Reading a binder interface step by step: a minibinder against RsfS

The target is ribosomal silencing factor RsfS from Liquorilactobacillus, a protein that keeps the two ribosomal subunits apart. The sequence used may be one domain of it.

Target sequence: MKNLKLLKTIVNAADDKHAEDIVILDVQQLTAVADQFVIMQADSQRQVQAIAEEIEEKVTAEDYQISQIDGKNSKSWVLIDLGDVIVHIFQTETRKFYNLEKLWSQAPQLDLGQLTE

The binder is a 68-residue minibinder with a short loop at its start, followed by three helices.

Starting design: FSEEIIEELRERARSQMRENVRELLEKRDELSEEEIIEEVKPFMRAFGLAKNEEEAEREIREAIEEFQ

Modelled complex:
């Protein structure tokens, strides 16, 4: 699995802040923007921010570079661009509104079982 | 995935972006143009619809103008 260490870091940080419904899409055959999307949700804007901050802290502690963070002010959709991996953190209603998974329905979902310990 | 399927996905994403802008304008009439731009910018990046942030903002402004 490409980017396994980074994906583990992201998922473990998200779990520490109780992110819900974490999905990993293998998008490398469908777009040039990344290898994987990591999509997750939380019930409040405060929790979205907490998840984003934890992911930012943990990936930078392991010397990964953040290219850009979008949506930090709105807190309803935060996008963390790590180059090969893009993290999408949604408030629950915003995830339903944009429905990225439907538009990426042809992307394989990766098994989270290898990422959690 | 063929180049045709990838381009079709991009066109579907662009259409969806415009619909999201329309819905924001209709349902959230208190939002400023800049607030709508910030709300929609992650979509542009998720689908690679613009090569940089300036171009992404320009395309979102064009969508706002089309629906006002």
């Amino acid at each position: 699995m490409k980017n396994l260490k980074l994906l583990k870091t992201i998922v473990n940080a998200a779990d520490d802040k109780h992110a819900e419904d974490i999905v990993i899409l293998d998008v490398q055959q469908l777009t040039a923007v990344a290898d994987q999307f990591v999509i997750m949700q939380a019930d409040s804007q405060r929790q979205v921010q907490a998840i984003a901050e934890e992911i930012e802290e943990k990936v930078t502690a392991e010397d990964y570079q953040i290219s850009q963070i979008d949506g930090k002010n709105s807190k309803s959709w935060v996008l963390i661009d790590l180059g090969d991996v893009i993290v999408h953190i949604f408030q629950t209603e915003t995830r339903k509104f944009y429905n990225l998974e439907k538009l990426w329905s042809q992307a394989p979902q990766l098994d989270l079982g290898q990422l959690t310990e | 995935f063929s180049e045709e399927i990838i381009e079709e996905l991009r066109e579907r994403a662009r259409s969806q972006m415009r619909e999201n802008v329309r819905e924001l304008l209709e349902k959230r009439d208190e939002l400023s143009e800049e607030e709508i731009i910030e709300e929609v910018k992650p979509f542009m990046r998720a689908f690679g619809l613009a090569k940089n942030e300036e171009e992404a903002e320009r395309e979102i402004r064009e969508a706002i103008e089309e629906f006002q």

How does it sit on the target? The model offers no placement it can trust, so no contact can be assigned to any residue at the outset. Every structure and every ranking below is computed; none of it has been measured in a laboratory. Each step applies one or more mutations to the best design so far and compares the result with that design. A mutation is carried forward only if the new design ranks better.

1. Q: E39 and A46 both lie on helix 2 of the binder. What does E39A + A46L do, removing a charge at one position and adding bulk at the other?
A: The double mutant ranks worse, so the starting design stays. Neither version has a trustworthy placement, so the contacts cannot explain the drop. Because the mutations come together, neither can be singled out.

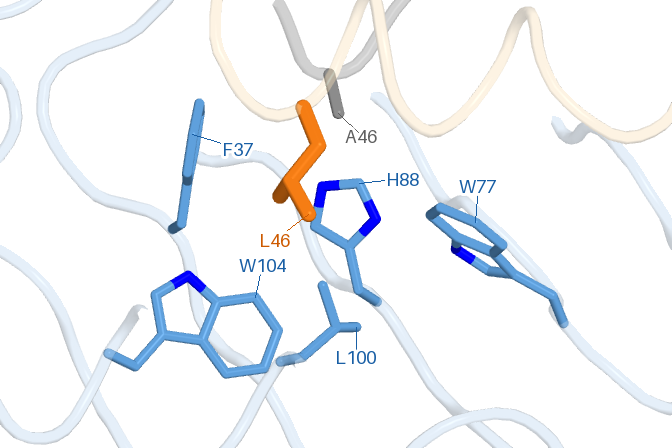
Close-up of A46L, with the old side chain in gray, the new one in orange and target residues F37, W77, H88, L100 and W104 in blue. Each close-up shows one of several predicted models, with close polar atoms joined by dashes; some don't hold up in repeat predictions, and the text doesn't count them.

2. Q: N20 is on helix 1. Does N20Q, which keeps the amide but lengthens the side chain, help?
A: It is inferior by the score, and N20 stays. The interface is still unresolved before and after the change, so no contact accounts for the result. The extra length is the only obvious chemical difference.

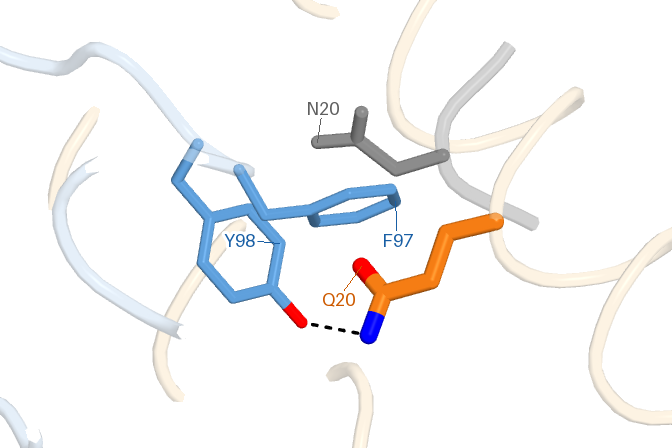
Close-up of N20Q near target residues F97 and Y98.

3. Q: F1 is in the loop at the start of the binder. What follows from F1V, which swaps a large aromatic for a small aliphatic side chain?
A: The mutant ranks better and becomes the best design so far. The model now commits to a placement, with V1 against the target's Q29 and L30. F1 had no reliable contacts to compare, so the cause stays open; perhaps a smaller hydrophobic group suits this edge better.

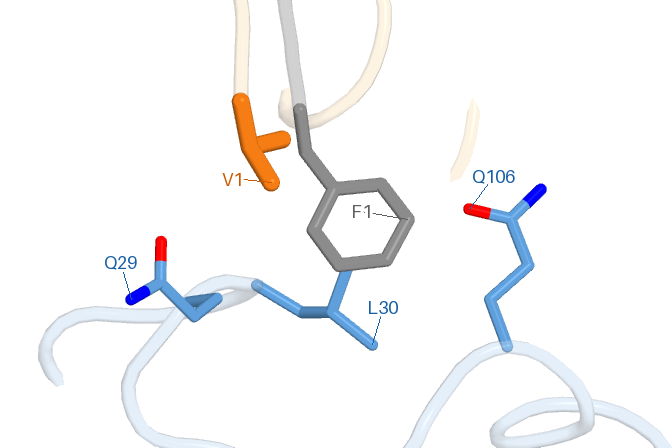
Close-up of F1V with target residues Q29, L30 and Q106.

4. Q: With V1 in place, N20 on helix 1 can be examined again. What does N20Y do?
A: It is expected to be a far weaker binder, and N20 stays. N20 rests on the target's F97 and Y98; with Y20 the confident placement disappears. The likely reason is size, since tyrosine is much bulkier than asparagine, and the longer Q20 also ranked worse.

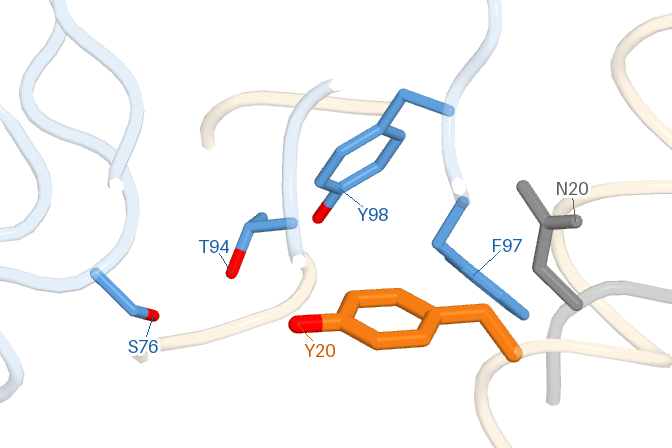
Close-up of N20Y with target residues S76, T94, F97 and Y98.

5. Q: F47 is on helix 2. Can F47L, still hydrophobic but no longer aromatic, take its place?
A: No, it ranks worse, and F47 is kept. The phenylalanine packs against L100, L103 and W104 of the target, while the leucine version has no dependable placement. Losing the broad aromatic ring probably weakens this greasy contact.

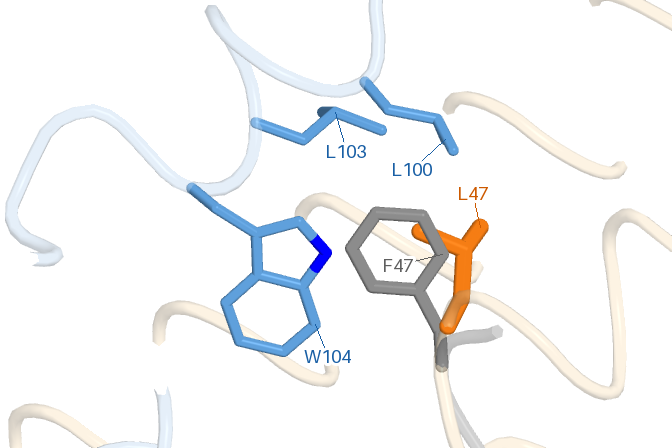
Close-up of F47L beside target residues L100, L103 and W104.

6. Q: R45 is on helix 2. Is its positive charge enough, so that R45K would serve equally well?
A: By the score the mutant is far inferior, so R45 remains. R45 forms salt bridges with the target's D70 and D81, hydrogen-bonds to Q68, and packs on Q68 and L79. With K45 no reliable interface is left. Charge alone seems not to be enough here.

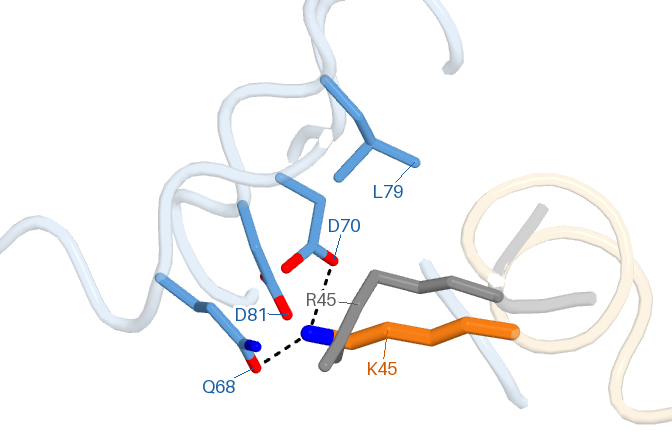
Close-up of R45K with target residues Q68, D70, L79 and D81.

7. Q: F43 is on helix 2. What happens with F43Q, a polar side chain in place of an aromatic one?
A: The design ranks far worse and is dropped. F43 touches W77, Y98, L100 and L103 on the target, a mostly hydrophobic group. Q43 leaves no confident placement, plausibly because a polar amide is a poor partner for such a surface.

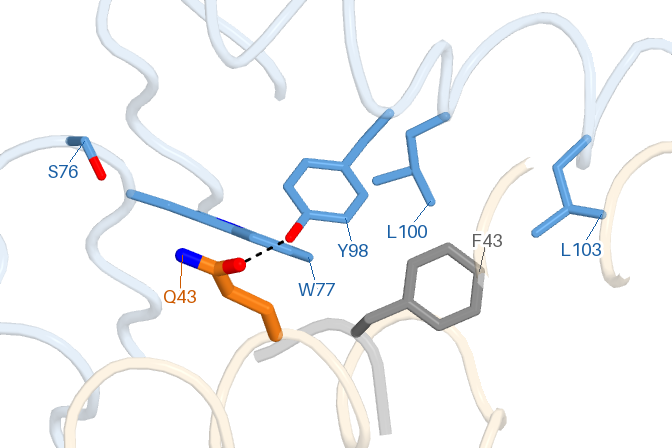
Close-up of F43Q with target residues S76, W77, Y98, L100 and L103.

8. Q: E23 is on helix 1 and F47 on helix 2. What is the effect of E23S + F47Y?
A: This pair is expected to bind far more weakly, and the best design so far is unchanged. Beforehand, E23 lies against the target's F97, and F47 against L100, L103 and W104; afterwards neither contact can be trusted. Tyrosine brings a polar hydroxyl to a greasy site, which may hurt, but the two mutations cannot be separated.

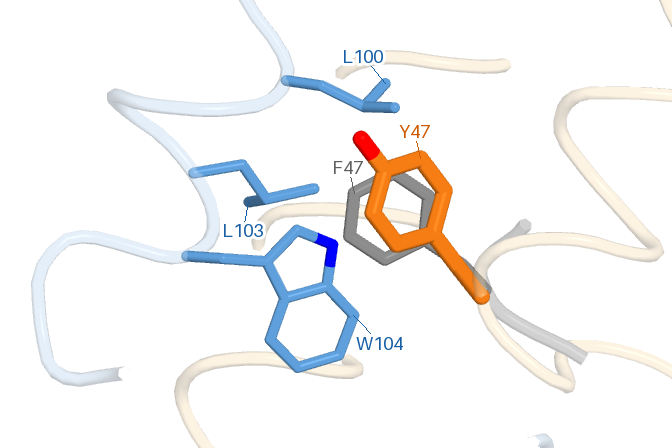
Close-up of F47Y with target residues L100, L103 and W104.

9. Q: P42 is on helix 2. Does P42F, a larger hydrophobic side chain, improve the fit?
A: It ranks far worse, and P42 stays. The proline packs on the target's W77 and L79, and the phenylalanine version has no believable placement. Both residues are hydrophobic, so the ring's extra bulk is the likelier problem.

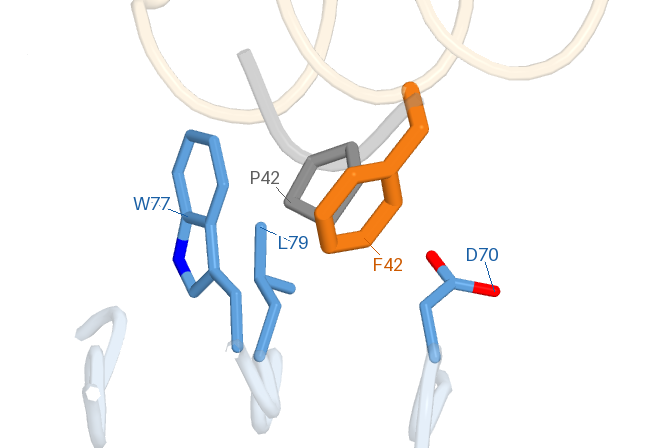
Close-up of P42F with target residues D70, W77 and L79.

10. Q: What if the same helix 2 position becomes charged, through P42D?
A: Again the result is far inferior by the score, and P42 is kept. The contacts with W77 and L79 of the target give way to an unresolved interface. A negative charge suits hydrophobic neighbors poorly, and the target's own acidic D70 is close to this region.

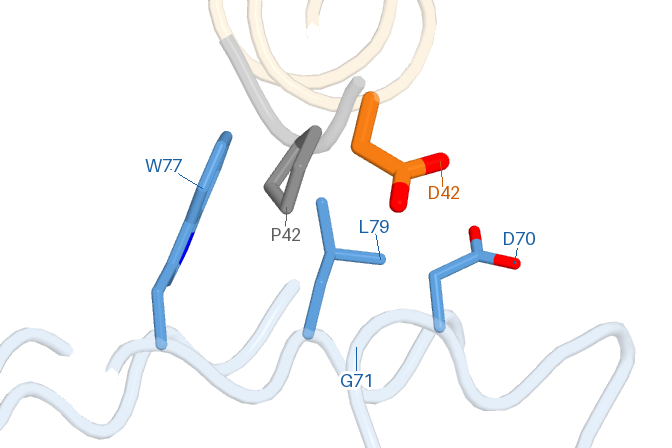
Close-up of P42D with target residues D70, G71, W77 and L79.

11. Q: I6 is on helix 1 and R45 on helix 2. What does I6E + R45H do?
A: The double mutant ranks better and is the new best design so far. I6 had packed on the target's L30; E6 instead packs on and hydrogen-bonds to T31, and also hydrogen-bonds to the backbone of A32. H45 gives up the salt bridges of R45 but hydrogen-bonds to both D70 and D81 while packing on Q68, L79 and D81. E39 gains a hydrogen bond to Y98, though the binder's E53 now sits near D70, a like charge. The new polar contacts may contribute, but the gain belongs to the pair.

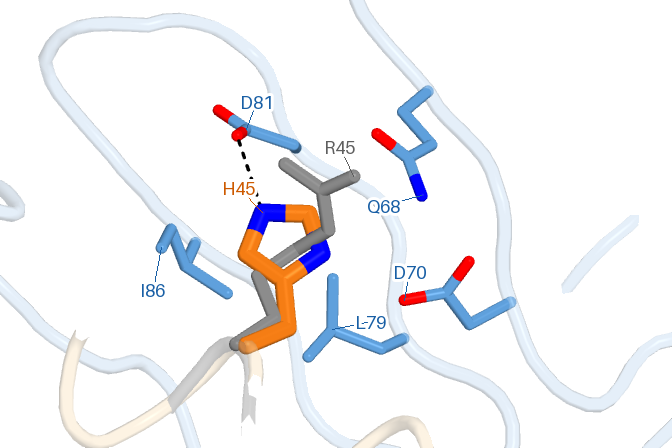
Close-up of R45H with target residues Q68, D70, L79, D81 and I86.

12. Q: With histidine now at position 45 on helix 2, how does H45K compare?
A: It ranks worse, so H45 stays. K45 forms a salt bridge with the target's D81 and still packs on L79 and D81, but it loses the hydrogen bond to D70 and the packing on Q68. Engaging only one of the two acids may be the weakness, in line with the earlier lysine result.

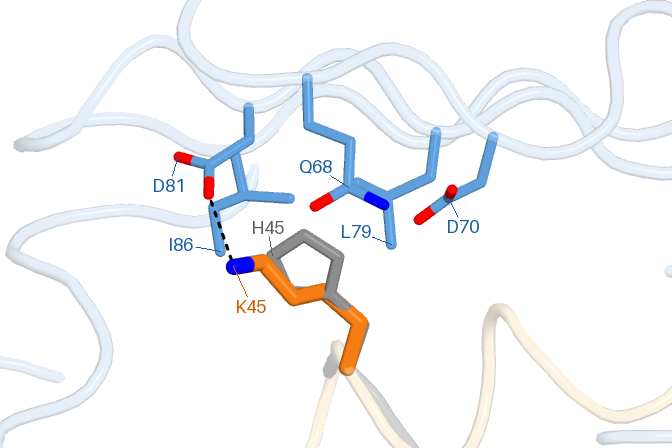
Close-up of H45K with target residues Q68, D70, L79, D81 and I86.

13. Q: S2 is in the opening loop and has no lasting contact with the target. Does S2N matter?
A: Yes, it is superior by the score and becomes the best design so far. Yet N2 itself only grazes the target's Q29, while its neighbor V1 now also packs on A32. These small changes do not really explain the improvement.

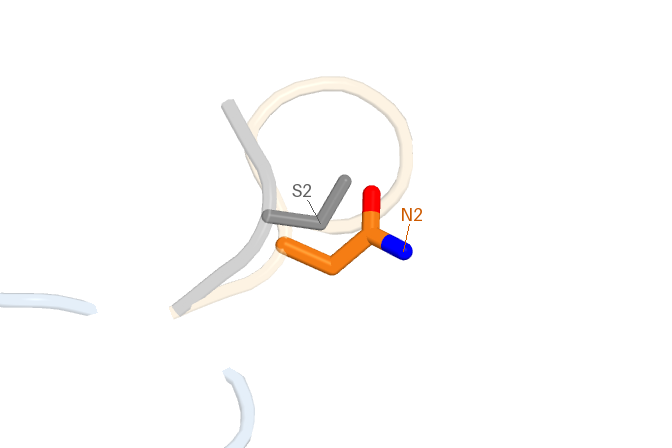
Close-up of S2N, where no target residue is close enough to be drawn.

14. Q: V40 is on helix 2, at the margin of the interface. What does V40L, a slightly larger aliphatic side chain, change?
A: Almost nothing: the two designs rank about the same, and V40 is retained. V40 has only a faint contact with the target's Y98, while L40 packs on it properly. More contact at this spot brings no predicted benefit.

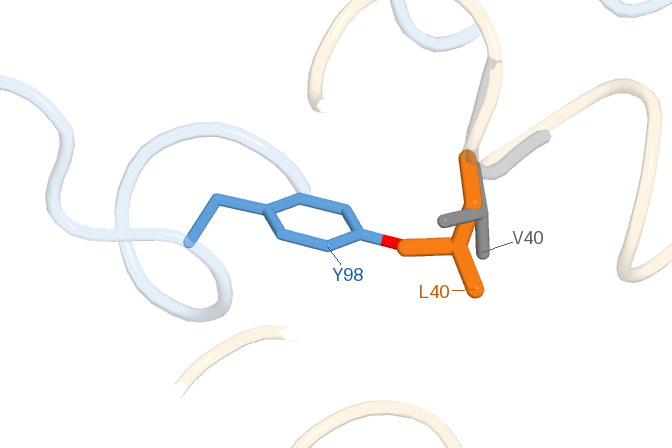
Close-up of V40L with target residue Y98.

15. Q: L24 is on helix 1. Would L24F, adding an aromatic ring, strengthen the interface?
A: The mutant is expected to be a weaker binder, so L24 stays. L24 packs on the target's F97, but F24 makes only marginal contact with F97 and Y98. Elsewhere, Q16 loses L103, and E39 trades its side-chain contacts with Y98 for a hydrogen bond to S76 and one from its backbone to Y98. The larger ring probably fits less well.

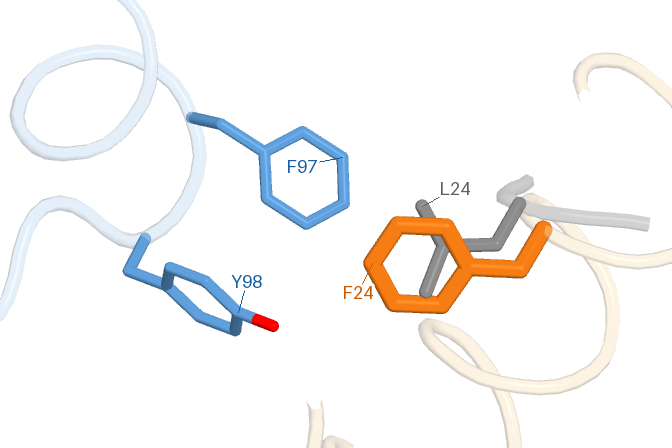
Close-up of L24F with target residues F97 and Y98.

16. Q: What does E23I + H45K do, with one mutation on helix 1 and the other on helix 2?
A: It ranks far worse, and the best design so far holds. I23 still packs on the target's F97, as E23 did. K45 keeps a salt bridge with D81 and hydrogen-bonds to Q68, but loses D70. P42 also loses its packing on D70. Lysine at 45 ranked worse alone, so it may contribute; how much E23I adds is unclear.

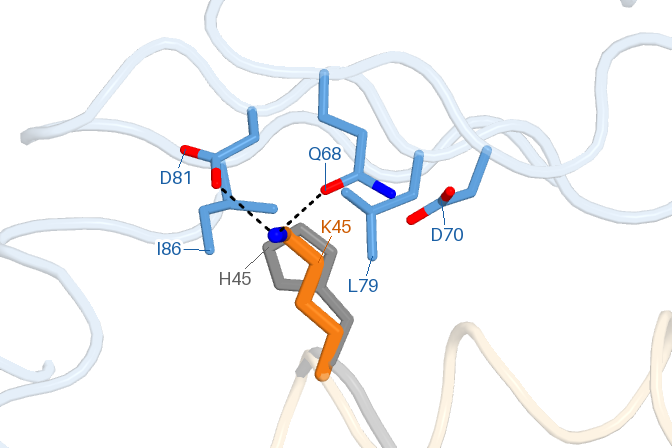
Close-up of H45K, the helix 2 half of this pair, with target residues Q68, D70, L79, D81 and I86.

17. Q: R12 and E23 are both on helix 1. Are the conservative swaps R12K + E23D tolerated?
A: Not fully; the pair ranks worse and is not carried forward. R12 has only a slight contact with the target's L103, which K12 loses, and D23 packs on F97 just as E23 does. Such small differences explain little, and the blame cannot be divided.

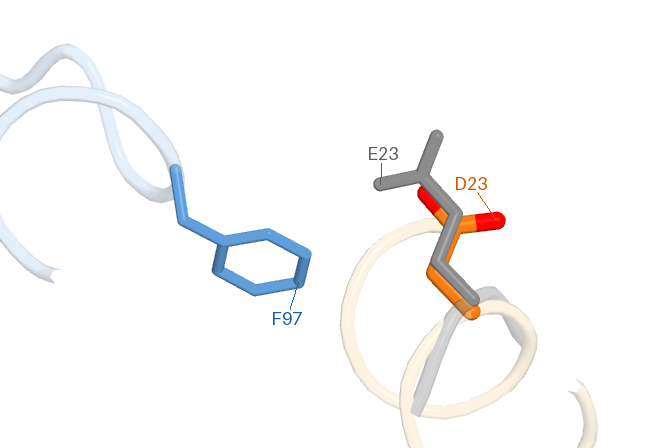
Close-up of E23D with target residue F97.

18. Q: Position 42 on helix 2 still holds proline. What does P42I do?
A: It ranks better and becomes the best design so far. I42 keeps the same target partners as P42, namely D70, W77 and L79. Around it, L9 gains L30 and F43 gains L100, while A46 loses F37. A medium-sized hydrophobic side chain seems to suit a place where bulky phenylalanine and charged aspartate did not.

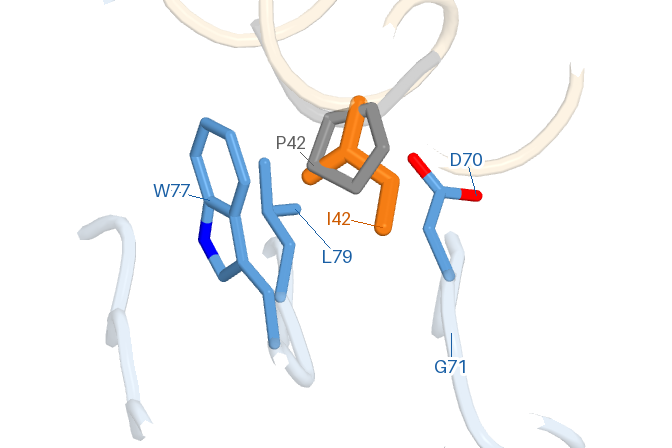
Close-up of P42I with target residues D70, G71, W77 and L79.

19. Q: E39 and H45 are on helix 2. What follows from E39R + H45E, which makes one position positive and the other negative?
A: The design is far inferior by the score and is set aside. E39 had packed on and hydrogen-bonded to the target's Y98, and H45 had hydrogen-bonded to D70 and D81; no dependable contact survives. E45 would place a negative charge near two acids, a likely source of repulsion, though the effect of E39R cannot be separated.

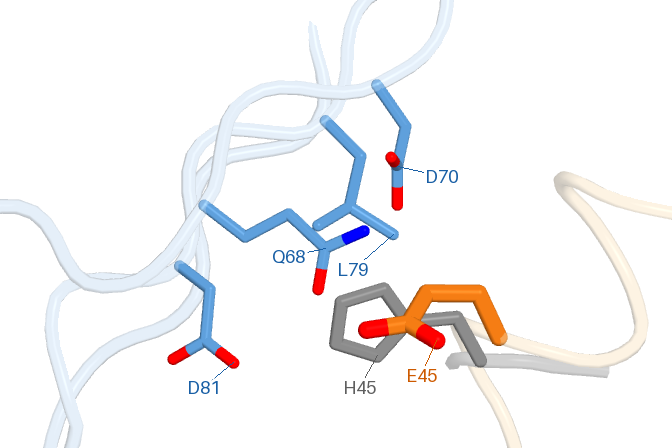
Close-up of H45E with target residues Q68, D70, L79 and D81.

The best design overall is the one from step 18. It carries F1V, S2N, I6E, P42I and R45H, ranks far better than the starting design, and has a confident predicted interface.

Final design: VNEEIEEELRERARSQMRENVRELLEKRDELSEEEIIEEVKIFMHAFGLAKNEEEAEREIREAIEEFQ

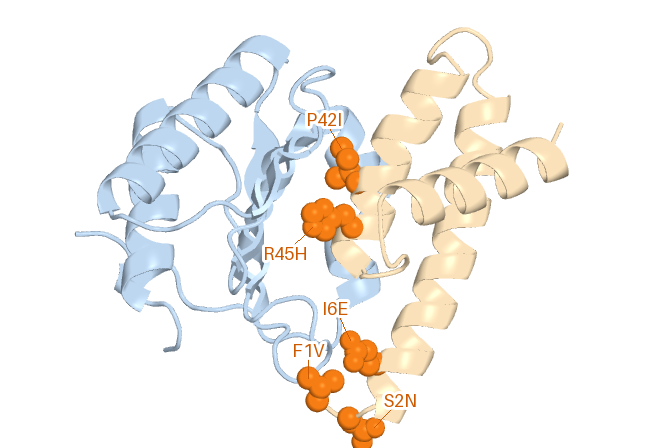
The whole final complex, with the target in pale blue, the binder in pale orange and the side chains that differ from the start as orange spheres.

What does this target want from a binder? The predictions favor a hydrophobic core on helix 2. F43 covers the target's W77, Y98, L100 and L103, and F47 covers L100, L103 and W104. A polar side chain at 43 is strongly disfavored, and leucine at 47 is also worse. Position 42, facing D70, W77 and L79, favors a medium-sized aliphatic side chain over a large ring or a negative charge.

Beside that core, position 45 meets the acids D70 and D81. The predictions favor a side chain that engages both, as arginine and histidine do; lysine does worse each time, and glutamate fails in the one pair that includes it. E53 remains near D70 in the final design, an unresolved clash of like charges, even though it hydrogen-bonds to Q68.

On helix 1, N20 and L24 meet the aromatic F97, with N20 also reaching Y98, and the larger replacements tested there rank worse. E23 is best left alone for now, but every change there came with another mutation. The same caution applies to E39, which contacts Y98.

At the edge, a small hydrophobic V1 and a polar, acidic E6 suit the stretch around L30, T31 and A32, although the benefit of E6 was never separated from that of H45. The results at positions 2 and 40 add a last lesson: a contact gained or missing does not, by itself, foretell the ranking.